Student: How does a nanobody grip a site that mixes exposed aromatic and aliphatic side chains with charged and polar groups? The target is a C-type lysozyme inhibitor domain-containing protein from Comamonadaceae.

Target: MKALAAAALALACTAGAVTTAHAALRQVQLVCDAVYMPARTSWNRVVDIGYDDKRVRSVSIDGVPVYTFAIAQTVIMTALDNERIQIDTASQTWTSDFRGQATGQGRCERATP

Starting nanobody: QVQLVESGGGLVQAGGSLRLSCAVSGRTFSDLNFGWFRQAPGKEREFVAGISRIRGRTYVADSAKGRFTISRDNAKNSVYLQMDSLKPEDTALYYCAASSILLLPPPLLGLFVDYWGQGTQVTVSS

A model of the two together, with the target as the first chain:
Amino acid sequence: MKALAAAALALACTAGAVTTAHAALRQVQLVCDAVYMPARTSWNRVVDIGYDDKRVRSVSIDGVPVYTFAIAQTVIMTALDNERIQIDTASQTWTSDFRGQATGQGRCERATP
Amino acid sequence: QVQLVESGGGLVQAGGSLRLSCAVSGRTFSDLNFGWFRQAPGKEREFVAGISRIRGRTYVADSAKGRFTISRDNAKNSVYLQMDSLKPEDTALYYCAASSILLLPPPLLGLFVDYWGQGTQVTVSS
């Protein structure tokens, strides 16, 4: 009977290492001044985008990660609860829709790092 | 079962102050956006102030801006409305309201209220 289970676990940890490009992730933050209709009220929306040289890897809205998003050309499309959201990173615009109850539109500006 | 119970209403002289409280039970307090609405006799219910569940961002309606402050205390499961420089036109039944929408701009709260309180009366005499 060999008591090598602890040593085998230590070796498995070192042998399982996979180098990833996780540290190559870049970040950008957009602050979008959305005006909501029909109420005509303004509210700032904060978009955090993580990306690398291949694609968008993460999106957060107002500090909340969104796990389901799609990219069509320069447009990030996502939804959270009752709001469908589009952020056009080329034109730097926000559009959104709360199930037809309210629509948001506005310009986004890159926040200083 | 979610319950919102308002308190702190009453009669107050113009220029005075009042602090309303809304005690919340039956659901995790931090999962809710809150707001205060008011309704004077013969008028439509109107939004007064709101506070978001994420980062506690606030919005105060123009009629109350600079005079009213909304806050939340997660430890006490309570929402507050501090009302200063009260005017007779502030006389109304004040309601606490809540919504579970994750990312809800506070001024939009009225479109998505999940829970209403029964209200507390505020009367401002001249």

Tutor: It must cover greasy surface without stranding polar groups. Here CDR3 makes most of the contacts, helped by CDR2. All structures and binding outcomes are computed, not measured, and numbering runs sequentially along each chain.

Student: What does L103I do in the binder's CDR3?

Tutor: Predicted affinity decreases sharply. Leu103 rests against the target's Ile61, Asp62, Val64 and Leu80, while the variant has no reliable pose. Isoleucine is equally greasy, so branching next to the backbone may be the trouble.

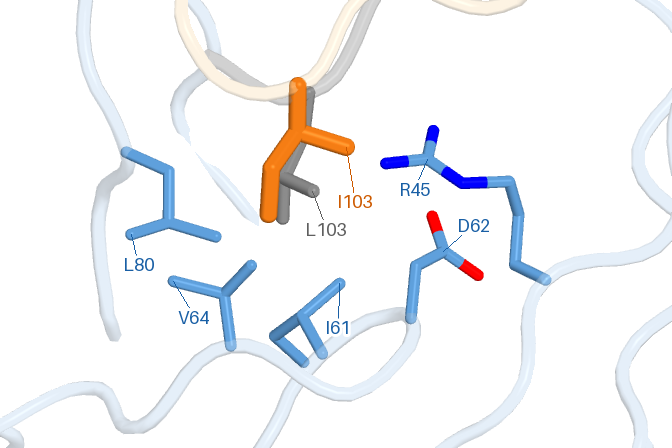
L103I near target Arg45, Ile61, Asp62, Val64 and Leu80, with the old side chain gray, the new orange and target residues blue. The close-ups each come from a single predicted structure, whose polar contacts are dashed; the text goes by what most predictions agree on, which may be fewer bonds.

Student: And L104Y, next door?

Tutor: This is expected to be a much weaker binder. Leu104 touches the target's Phe98. With tyrosine the placement becomes uncertain, perhaps because the larger ring lacks room.

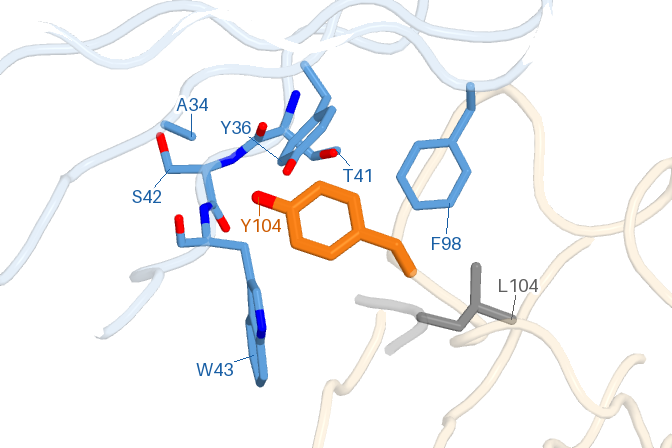
L104Y, laid onto the earlier pose, near target Tyr36, Trp43 and Phe98.

Student: What about P106L in the same loop?

Tutor: Predicted affinity increases, making this the incumbent. Both residues lie against the target's Trp43, so the contacts alone don't explain it. Leucine may cover the indole better or relax the loop.

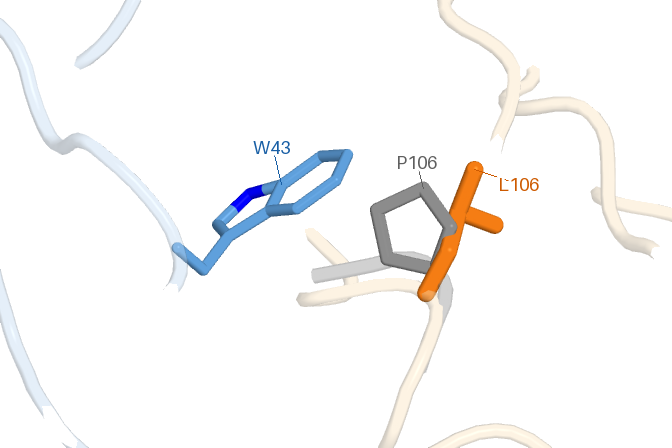
P106L beside target Trp43.

Student: How does Y59E fare in CDR2?

Tutor: Predicted affinity is essentially unchanged, and the incumbent keeps Tyr59. Glutamate also meets the target's Trp43, suggesting that this contact needs no aromatic ring.

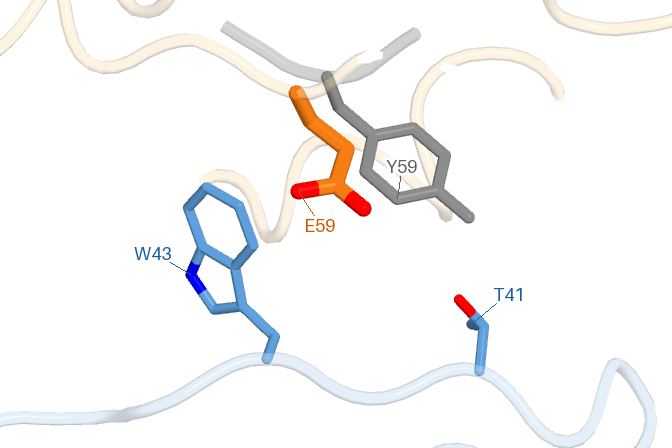
Y59E near target Thr41 and Trp43.

Student: And I101Y in CDR3?

Tutor: It is expected to be a stronger binder and becomes the incumbent. Ile101 touches the target's Phe98. Tyrosine keeps that contact, reaches Asp81 and hydrogen-bonds to Asn82, so a ring with a polar tip seems to suit this mixed patch. The binder's Leu102 and Leu111 also gain contact with target Leu80 and Pro38, respectively.

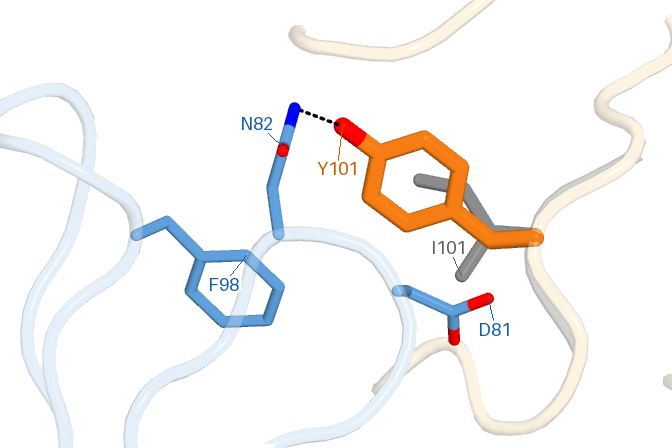
I101Y near target Asp81, Asn82 and Phe98.

Student: What happens with Y101K?

Tutor: Predicted affinity decreases. Lysine still touches the target's Phe98 and forms a salt bridge and hydrogen bond with Asp81, but the Asn82 bond goes, as does binder packing on Leu80, Asp62 and Pro38. An exposed ion pair may not repay the cost of shedding water.

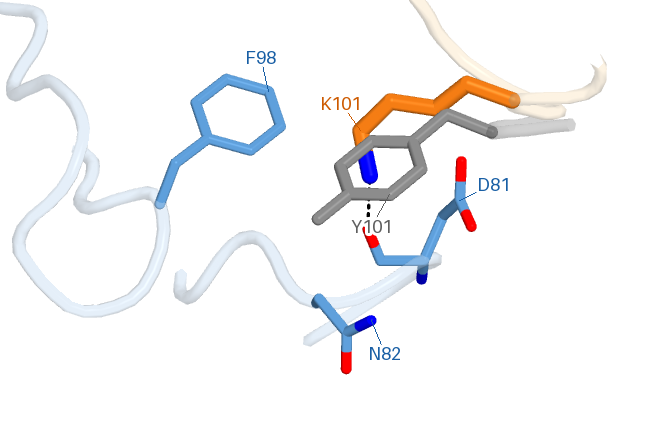
Y101K near target Asp81, Asn82 and Phe98.

Student: How about L103Q+F112L, both in CDR3?

Tutor: The pair is expected to bind far more weakly. In the incumbent, Leu103 covers the target's Ile61, Val64 and Leu80, and Phe112 meets its Phe98 and Gln101. The variant has no dependable pose, and this result cannot divide the blame.

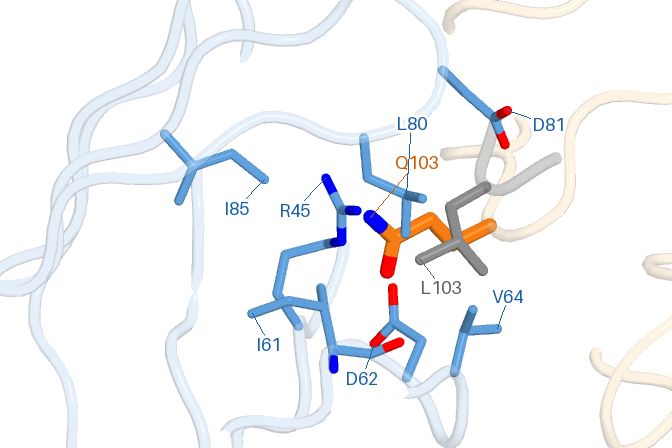
L103Q near target Ile61, Asp62, Val64, Leu80 and Asp81.

Student: And F112P?

Tutor: Predicted affinity decreases greatly. The ring lying against the target's Phe98 and Gln101 is gone, and no trustworthy pose emerges. Proline has less reach and may also distort the loop.

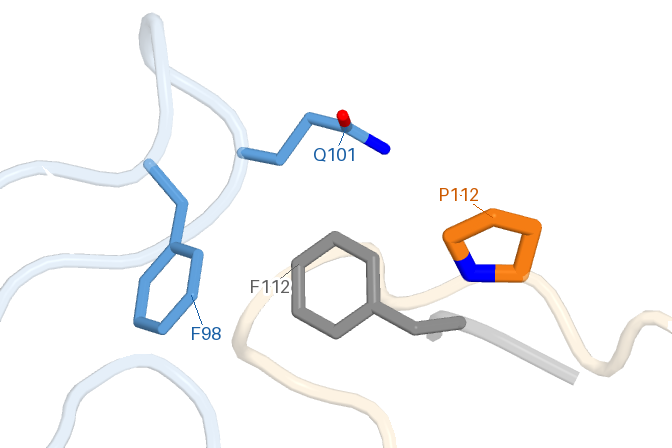
F112P, laid onto the earlier pose, near target Phe98 and Gln101.

Student: What does L103H do?

Tutor: It gives a much weaker predicted binder. Histidine hydrogen-bonds to the target's Arg45 and retains Ile61, Leu80 and the backbone bond to Asp81, but loses Asp62 and Val64. A rigid polar ring probably fits this largely greasy spot poorly.

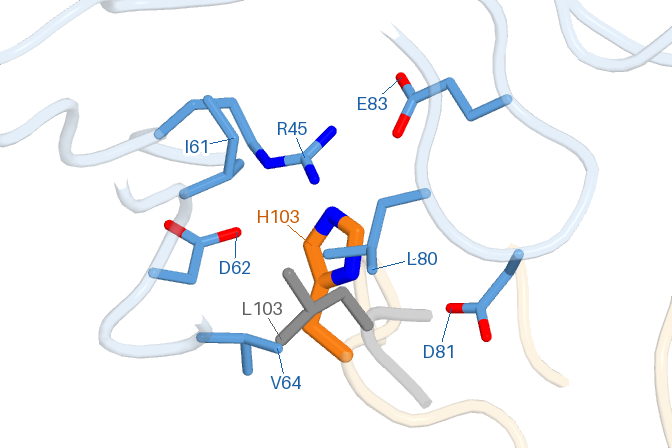
L103H near target Arg45, Ile61, Asp62, Val64, Leu80 and Asp81.

Student: And its neighbor, with L102N?

Tutor: Predicted affinity decreases. The backbone hydrogen bond to the target's Asp81 survives, but packing against Leu80 disappears. The position appears to benefit from a nonpolar side chain as well as its backbone.

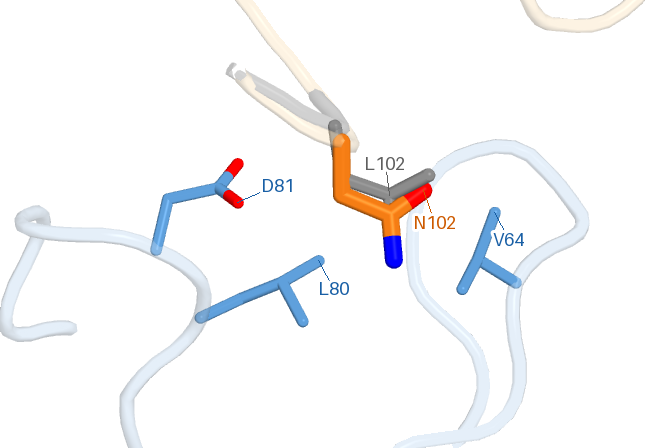
L102N near target Val64, Leu80 and Asp81.

Student: What about F112L alone?

Tutor: Expect a far weaker binder. Leucine still reaches the target's Phe98 but not Gln101, suggesting that a broad aromatic face matters here. This mutation could by itself account for the earlier loss with L103Q+F112L.

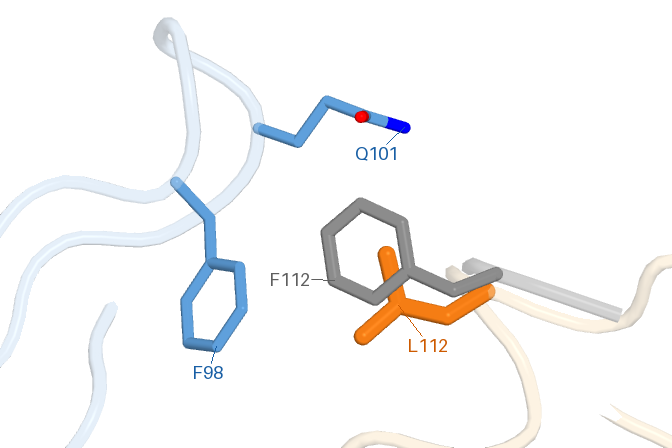
F112L near target Phe98 and Gln101.

Student: How does I54L+L108K fare?

Tutor: Predicted affinity decreases. In CDR2, Leu54 touches the target's Val64 just as isoleucine does. In CDR3, Lys108 keeps target Tyr36 and bonds to the Pro38 backbone, but gives up leucine's contacts with Phe98 and Ala102. That lost nonpolar packing is a plausible cause, though neither mutation is isolated.

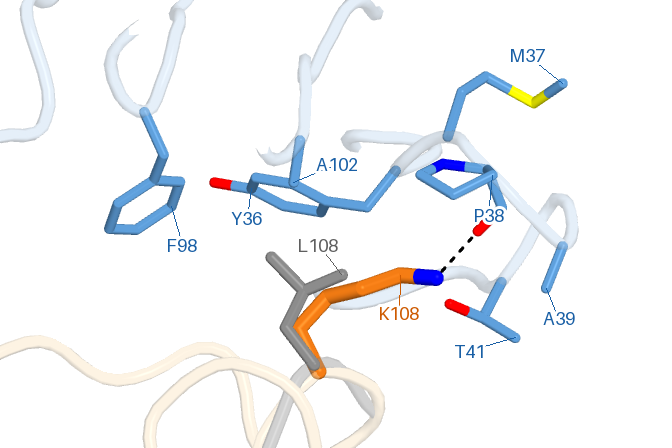
L108K near target Tyr36, Pro38, Phe98 and Ala102.

Student: And Y101G?

Tutor: This variant is expected to be a weaker binder. Glycine only grazes the target's Asp81, losing both Phe98 and the hydrogen bond to Asn82. Tyrosine's side chain seems to contribute.

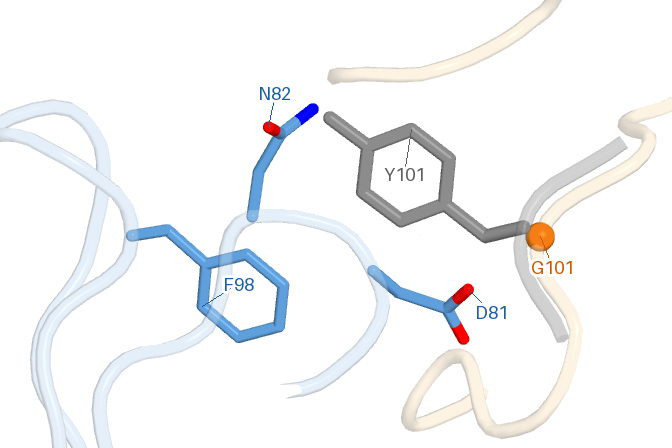
Y101G near target Asp81, Asn82 and Phe98.

Student: What about Y101R?

Tutor: Predicted affinity decreases steeply. Like lysine, arginine pairs with the target's Asp81 and touches Phe98 without bonding to Asn82, and the binder's Phe112 also loses target Gln101. Both cations fare worse than tyrosine, and arginine even worse than glycine, so it may be disturbing neighboring packing.

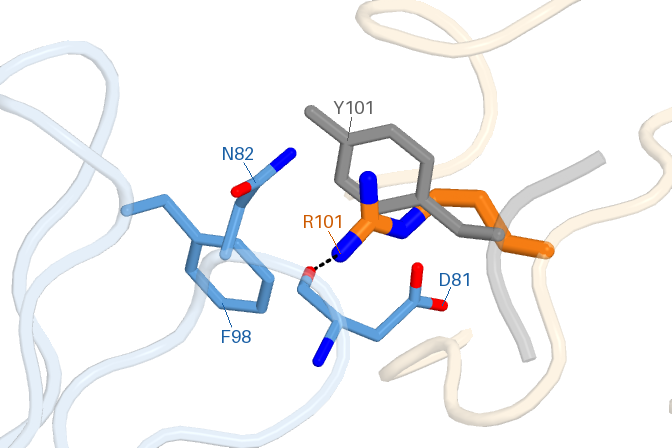
Y101R near target Asp81, Asn82 and Phe98.

Student: What comes of R55G+L103A?

Tutor: Predicted affinity increases, and both mutations enter the incumbent. In CDR2, Arg55 only brushes the target's Gly63, and glycine makes no lasting contact. Ala103 gives up target Ile61, Val64 and Leu80, keeps Asp62 and the backbone bond to Asp81, and adds one to Arg45. The binder's Leu102 and Pro105 gain packing on target Asp81 and Arg45, respectively, while its Tyr101 loses the Asn82 bond.

A small residue may let the loop settle where isoleucine or histidine would not. However, the Arg45 backbone bond also appears with Y101G and I54L+L108K, and neither mutation can be credited alone.

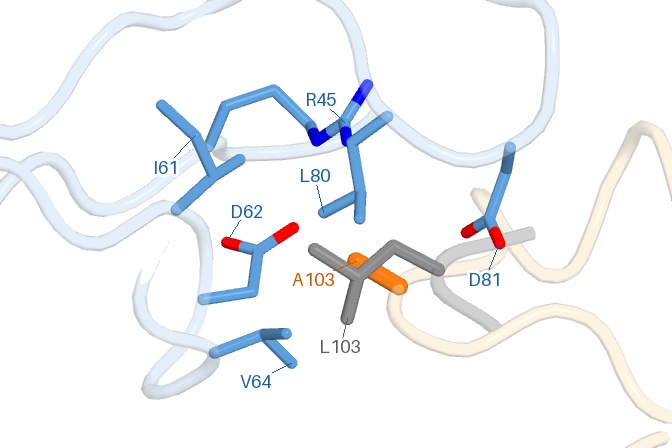
L103A near target Arg45, Ile61, Asp62, Val64, Leu80 and Asp81.

Student: And R57S+F112L?

Tutor: A much weaker binder is expected. In CDR2, Arg57 lies against the target's Trp43 and hydrogen-bonds to the Asn44 backbone, and serine does neither. Leu112 still touches target Phe98, but F112L alone is costly in the previous incumbent, so the share due to R57S is unclear.

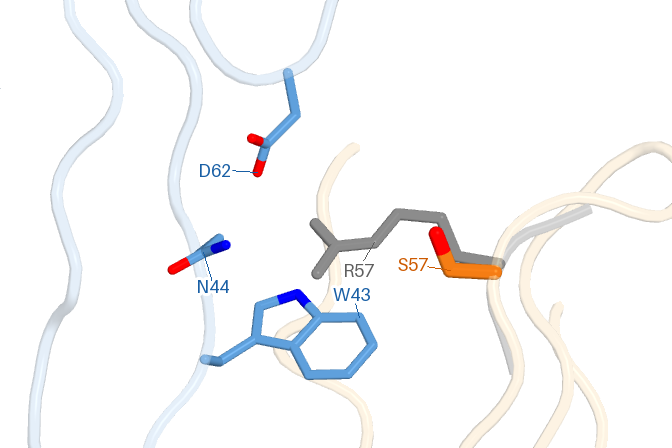
R57S near target Trp43, Asn44 and Asp62.

Student: What about L106I+L111E in CDR3?

Tutor: Predicted affinity holds about level, so the incumbent stays. Isoleucine meets the target's Trp43 as leucine does, and position 111 only skims target Gln101 either way. Both changes seem tolerated, at least together.

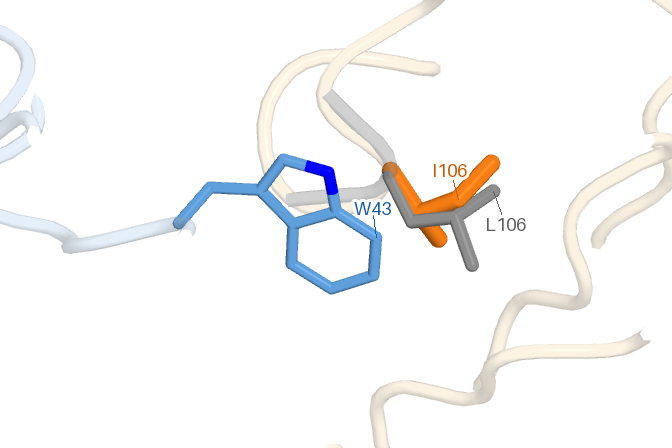
L106I beside target Trp43.

Student: Which design comes out best overall?

Tutor: The one carrying R55G+I101Y+L103A+P106L. It is expected to be a far stronger binder than the start, and its interface is modelled with confidence.

Final nanobody: QVQLVESGGGLVQAGGSLRLSCAVSGRTFSDLNFGWFRQAPGKEREFVAGISRIGGRTYVADSAKGRFTISRDNAKNSVYLQMDSLKPEDTALYYCAASSYLALPLPLLGLFVDYWGQGTQVTVSS

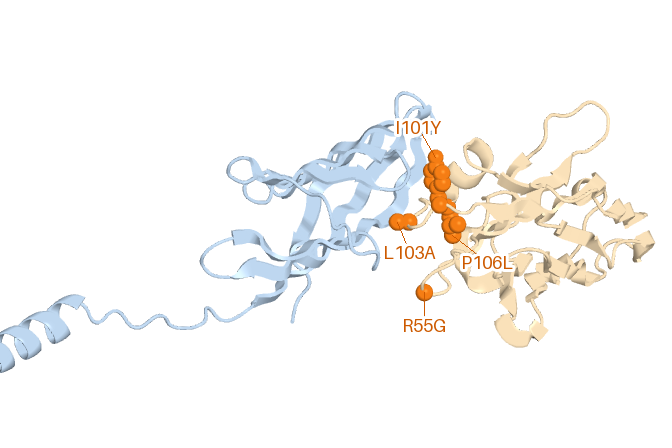
The whole final complex, with the target pale blue, the binder pale orange and side chains that differ from the start as orange spheres.

Student: So what does this target want from a binder?

Tutor: The predictions favor nonpolar cover for its aromatic residues Tyr36, Trp43 and Phe98, supplied by the binder's Pro105, Pro107, Leu108 and an aliphatic residue at 106. They also favor phenylalanine at 112 and tyrosine at 101, both against target Phe98, and leucine at 102, beside target Leu80. The binder's backbone at 102 and 103 bonds to target Asp81, and alanine works at 103, at least alongside Gly55. The binder's Arg57 supports the interface at target Trp43 and Asn44, though its value is not isolated, while positions 59 and 111 look permissive.

On the binder, the predictions argue against isoleucine or histidine at 103, tyrosine at 104, asparagine at 102, leucine or proline at 112, glycine or a cation at 101, and possibly lysine at 108. Here a new salt bridge or hydrogen bond tends not to make up for lost packing.